Designing a minibinder against the ribonuclease P protein component

The target, the ribonuclease P protein component of a Calditrichota bacterium, presents a site where lysines and arginines surround a patch of leucines and isoleucines. A binder must cover the nonpolar surface while leaving the charged groups either paired or in water.

Target sequence: MDNRPAKRFKLPRSIMIKKSGDIKYLLSRGKKISGPTVNLYLRTASEIGVAVLTPKRIGKAYQRNKMKRLIREIYRKNPTWFSGKKVIFLIKRLNADYAGLEREIGQMVQQR

The starting binder is a helical protein of 75 residues: MKELIEELYNLLVEKIGEDPTGRAIIEEFQDAVETLSGEELEDSFFDIYLSVKADFNSKVSQEMHDLFFELEDLA

Structure prediction before any mutation:
Amino acid sequence: MDNRPAKRFKLPRSIMIKKSGDIKYLLSRGKKISGPTVNLYLRTASEIGVAVLTPKRIGKAYQRNKMKRLIREIYRKNPTWFSGKKVIFLIKRLNADYAGLEREIGQMVQQR
Amino acid sequence: MKELIEELYNLLVEKIGEDPTGRAIIEEFQDAVETLSGEELEDSFFDIYLSVKADFNSKVSQEMHDLFFELEDLA
Repeated sequence: MDNRPAKRFKLPRSIMIKKSGDIKYLLSRGKKISGPTVNLYLRTASEIGVAVLTPKRIGKAYQRNKMKRLIREIYRKNPTWFSGKKVIFLIKRLNADYAGLEREIGQMVQQR
Repeated sequence: MKELIEELYNLLVEKIGEDPTGRAIIEEFQDAVETLSGEELEDSFFDIYLSVKADFNSKVSQEMHDLFFELEDLA
């Protein structure tokens, strides 16, 4: 029996983690990997998912939103990095350097 | 809820109160408790938790985690 919601115009990567229980579990019990700009919290899961979080104190809303967009783009462009996982990106500081951030995250993924 | 707030405050002072960034976060916690209610307070508890995780991840015990989320649920 297929209870999926109605399909959209195309299959978007609408995999944002929305349940507060999943977020709380990952932050508390997930495998943590720290980098200079971002922390990752990961677990293996049958349903993949991503959340991108920022504390408000790291910067203004437009700065935080730019960082979130960069992280989401890195996630989308590297689909094999997080296969079979739920992941939280916790952004710790502002650094809008896409190439540097992609390199940082790529190295963190290989460390696992 | 008042007792849980006192417990979390004391725990924050203990774990991060010696650091200037930690003291700034504690001031934000106190200000939120004193000035906000409802959804705004709920959002602030989560935001403050993220601040502590970002700068003091190794200091976030299971007890601290549970207190933040219990308060969030009660707000």

All structures and changes in binding described here come from computation, not experiment. Each candidate is built on the best design so far, the baseline, and mutations always refer to the binder.

1. In I25V/Y49N/D73E, the original I25 rests against target R57, Y49 covers target L27, and D73 forms a salt bridge with target K24. The predicted advantage lies heavily with the baseline. E73 keeps the salt bridge, but V25 only grazes target R57, N49 leaves the interface, and binder E28 loses its pairing with that arginine. Reduced nonpolar coverage is a plausible cause.

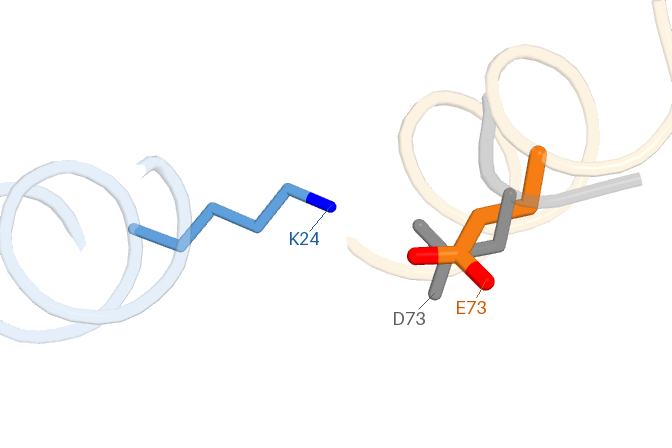
D73E beside target K24, with the old side chain gray, the new one orange and target residues blue. Only one of the repeated predictions is pictured each time, with dashes for its possible hydrogen bonds; the discussion ignores those that don't recur across predictions.

2. D31N/K53A alters D31, which has no lasting target contact, and K53, which hydrogen-bonds to the backbone of target L27 and lies against target Y41. These mutations increase predicted affinity and enter the baseline. N31 stays clear, the A53 backbone hydrogen-bonds to target N39, and binder A54 gains contact with target L90. Removing a long cation may let the helix settle against this basic surface.

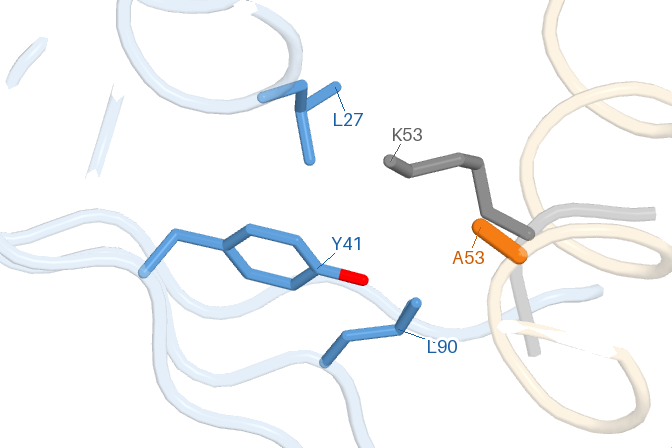
K53A with target L27, Y41 and L90.

3. In A24E/D55S/N57S, A24 skims target R57, D55 pairs with that arginine, and binder N57 hydrogen-bonds to target S34 and Y41. The candidate is predicted to engage the target better and becomes the baseline. E24 takes over the salt bridge as S55 disengages. S57 hydrogen-bonds to target K32 and N39, although the backbone bond from A53 disappears. Either the relocated charge or the closer-fitting loop could be responsible.

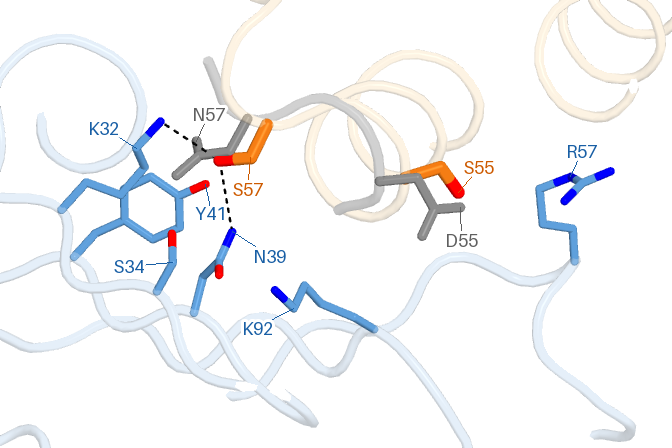
N57S and D55S with target K32, S34, N39, Y41, R57 and K92.

4. T21I/H65S/E72M changes T21, at the fringe of target R57; H65, which lies on target S28; and E72, which pairs with target K24. The predicted advantage goes to the candidate, now the baseline. I21 and S65 make only glancing contacts, while M72 lies against target K24. Methionine may suit the lysine's hydrocarbon stem while binder D73 handles its charge, though no mutation is tested alone.

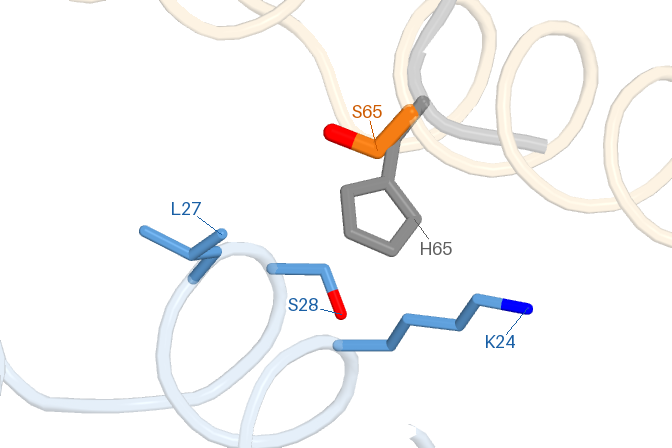
H65S with target K24, L27 and S28.

5. E28V/S57Y replaces E28, a salt-bridge partner of target R57, and S57, which hydrogen-bonds to target K32 and N39. Predicted affinity falls sharply, and the baseline stands. No reliable bound structure emerges, so the new contacts are unknown. Valine cannot pair with arginine, and tyrosine may be too large for the serine's place.

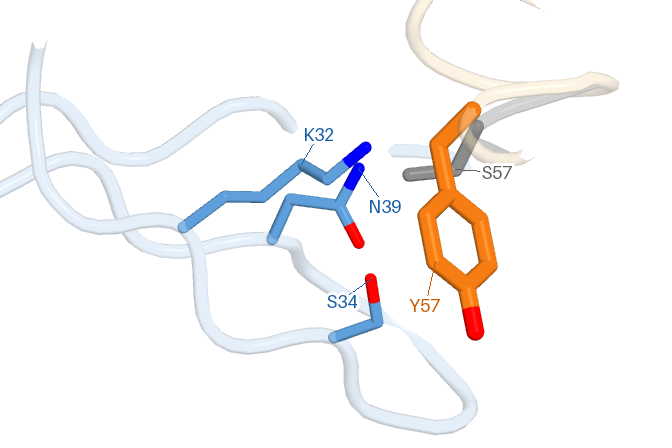
S57Y laid onto the baseline pose, with target K32, S34 and N39.

6. In I21W/A54F/S57T, I21 brushes target R57, A54 sits against target P55 and K92, and S57 anchors the loop to the target's strands. Modelled engagement is far worse than the baseline's, with no dependable binding arrangement. Phenylalanine probably overfills the alanine's space, and even threonine's extra methyl group might crowd the loop.

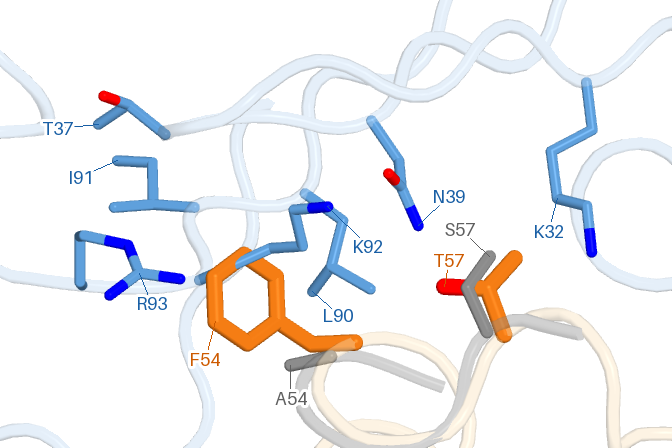
A54F and S57T laid onto the baseline pose, with target K32, N39, L90 and K92.

7. A54W/Q62Y/F69V alters A54, next to target P55 and K92; Q62, at the edge of target S28 and R29; and F69, which covers target K24. The prediction strongly favors the baseline and leaves the candidate's placement uncertain. Tryptophan may hold helix 3 away from the target, while valine offers the lysine less surface.

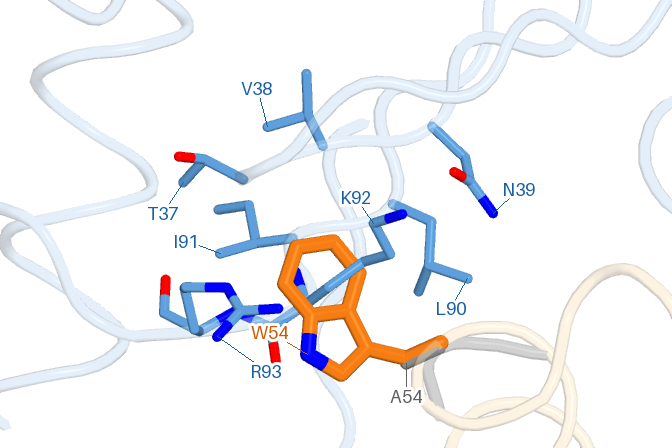
A54W laid onto the baseline pose, with target N39, L90, I91 and K92.

8. I25D/D47M/Q62H replaces I25, on target R57; D47, which hydrogen-bonds to the backbone of target K56; and the peripheral Q62. Expected affinity drops steeply, and the complex is poorly defined. Methionine is a poor substitute for a carboxylate as a hydrogen-bond acceptor. Aspartate at 25 complements the arginine's charge but probably sacrifices nonpolar packing.

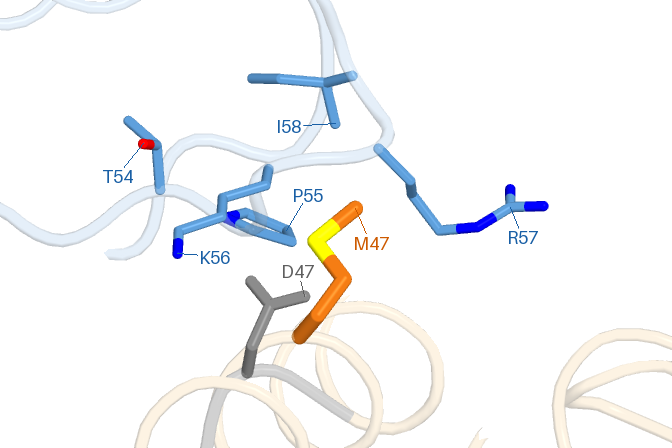
D47M laid onto the baseline pose, with target P55, K56 and R57.

9. In F46V/S57Y, F46 spans target I23 and L27, and S57 bonds to target K32 and N39. The candidate is predicted to engage the target much less well than the baseline and has no trustworthy pose. Valine likely leaves the hydrophobic patch underfilled, but S57Y, shared with candidate 5, could account for the loss by itself.

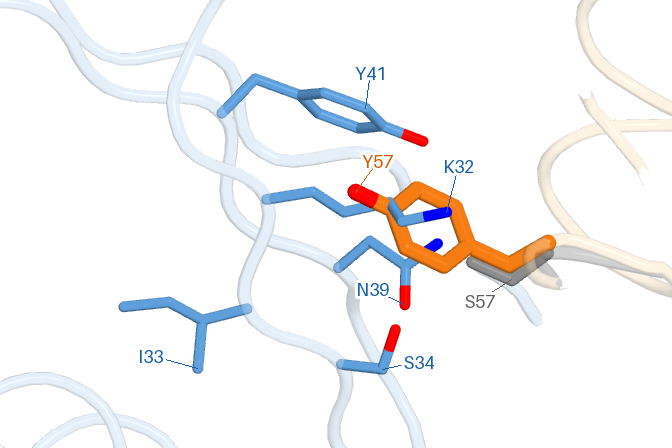
S57Y laid onto the baseline pose, with target K32, S34, N39 and Y41.

10. I21K/L50Q/Q62Y changes the marginal I21 and Q62 along with L50, which nestles among target L53, P55 and L90. The baseline holds a large predicted advantage, and the candidate's position is unresolved. Glutamine would bury a polar amide among nonpolar groups, and the new lysine may repel target R57.

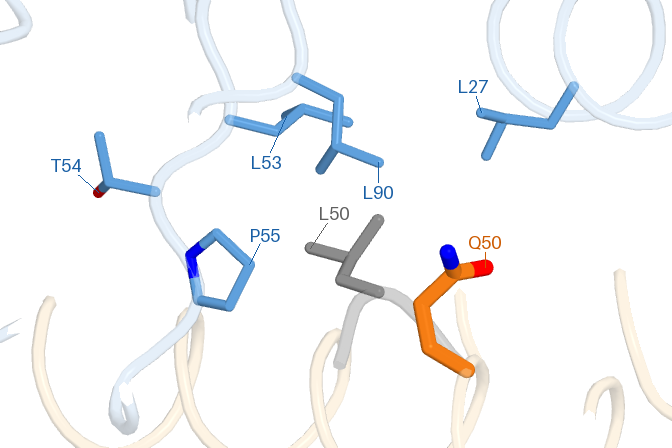
L50Q with target L27, L53, P55 and L90.

11. I21W/L50V/Q62N alters the same residues: L50 in the target's hydrophobic patch, with I21 and Q62 at the rim. Predicted affinity decreases greatly, so the baseline stays. W21 and N62 remain marginal, while V50 touches target L53 and P55 but no longer L90. Binder S57 also loses target N39, and M72 loses target K24. Together with candidate 10, this suggests that position 50 needs leucine's reach as well as its nonpolar character.

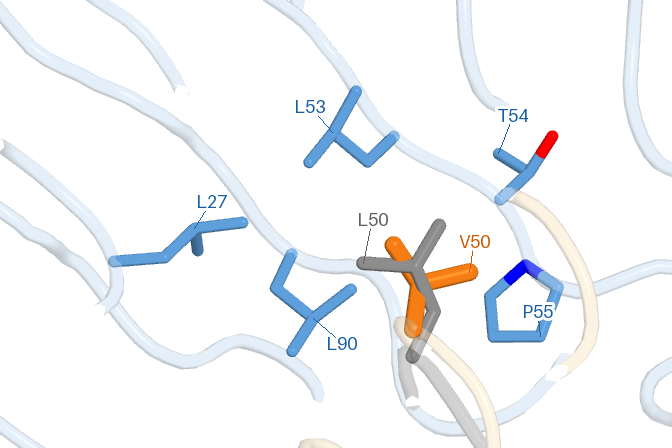
L50V with target L27, L53, P55 and L90.

12. In Y9H/A53K/S57H, Y9 makes no consistent target contact, A53 lightly meets target N39, Y41 and L90, and S57 bonds to target K32 and N39. Computed engagement is worse than the baseline's, which is retained. H9 stays clear and K53 recovers its contacts with target L27 and Y41, but H57 forms none of the serine's hydrogen bonds. The restored lysine evidently does not compensate, consistent with candidate 2.

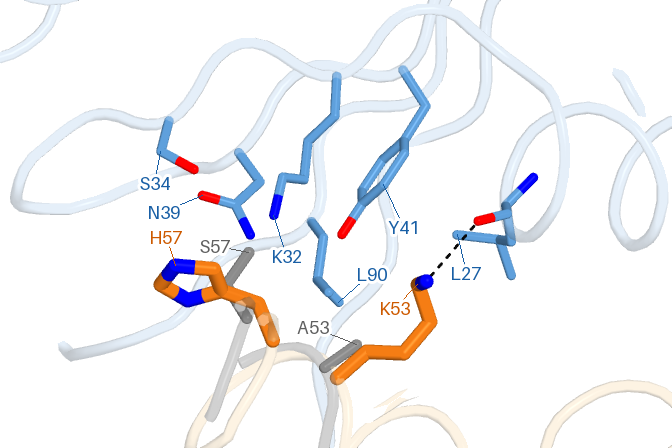
A53K and S57H with target L27, K32, S34, N39 and Y41.

13. E24A/A53Y/S65G replaces E24, paired with target R57; A53, near target Y41; and S65, just reaching target S28. The baseline leads by a wide predicted margin, and no convincing complex appears. Alanine removes a salt bridge, tyrosine may crowd the target's strands, and glycine tends to loosen helices.

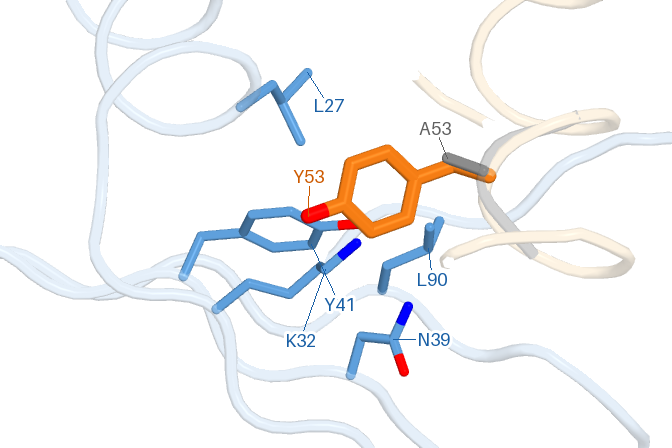
A53Y laid onto the baseline pose, with target L27, N39, Y41 and L90.

14. F46V/F69H changes the phenylalanines that cover target I23 and L27 (F46) and target K24 (F69). Modelled affinity declines markedly from the baseline, and the binding geometry is uncertain. A shorter side chain and a more polar ring probably weaken packing along this target helix.

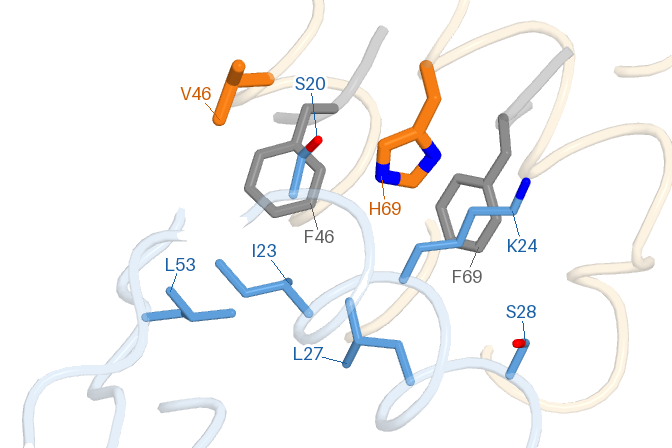
F69H and F46V with target I23, K24, L27 and S28.

15. In A54Q/S57Y/F69L, A54 adjoins target P55 and K92, S57 bonds to target K32 and N39, and F69 lies on target K24. Predicted engagement is far poorer than the baseline's, without a credible pose. Glutamine, like the aromatics tried at 54, may be too large, although S57Y again clouds the attribution.

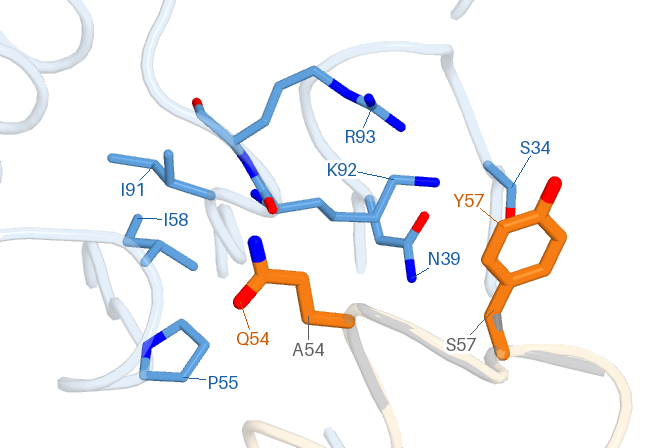
A54Q and S57Y laid onto the baseline pose, with target S34, N39, P55 and K92.

16. I25P/D47R/F69W replaces I25, against target R57; D47, bonded to the backbone of target K56; and F69, over target K24. The predicted comparison strongly favors the baseline, and the candidate cannot be placed reliably. Proline likely disrupts helix 2, and arginine brings positive charge to a basic loop, so the effect of tryptophan remains unclear.

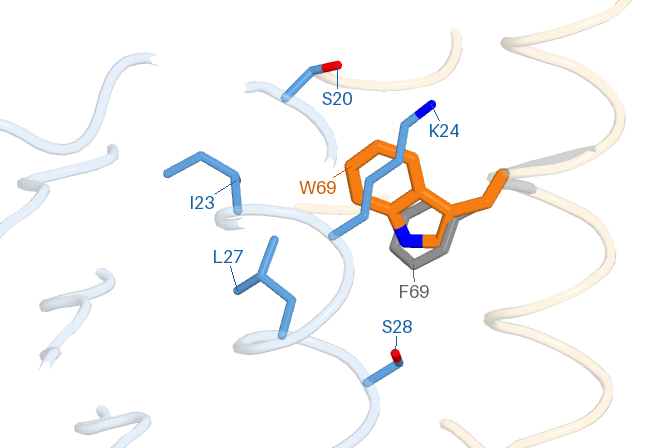
F69W laid onto the baseline pose, with target I23, K24, L27 and S28.

The best design overall is candidate 4, carrying T21I/A24E/D31N/K53A/D55S/N57S/H65S/E72M. Its interface is modelled with confidence, and it is predicted to bind far better than the starting design.

Final sequence: MKELIEELYNLLVEKIGEDPIGREIIEEFQNAVETLSGEELEDSFFDIYLSVAASFSSKVSQEMSDLFFELMDLA

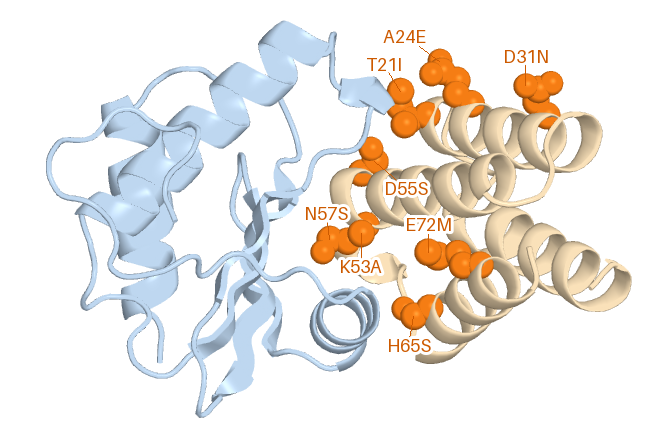
The final complex, with the target pale blue, the binder pale orange and side chains that differ from the start as orange spheres.

The predictions favor a nonpolar center on binder helix 3, with F46 and Y49 over target L27 and L50 reaching target L53, P55 and L90. Beside it they favor small residues: alanine at 53 and 54, and serine at 57 to hydrogen-bond with target K32 and N39.

At the basic rim, they favor acidic and nonpolar side chains working together. Binder E24 and E28 pair with target R57 while I25 and S51 lie against it. Binder D73 pairs with target K24, flanked by F69 and M72, and D47 hydrogen-bonds to the backbone of target K56.

The predictions disfavor shortened or polar residues in the center, bulk at 53, 54 or 57, replacement of F69, and loss of the acids at 24, 28 or 47. Because every candidate combines mutations, each preference remains an inference.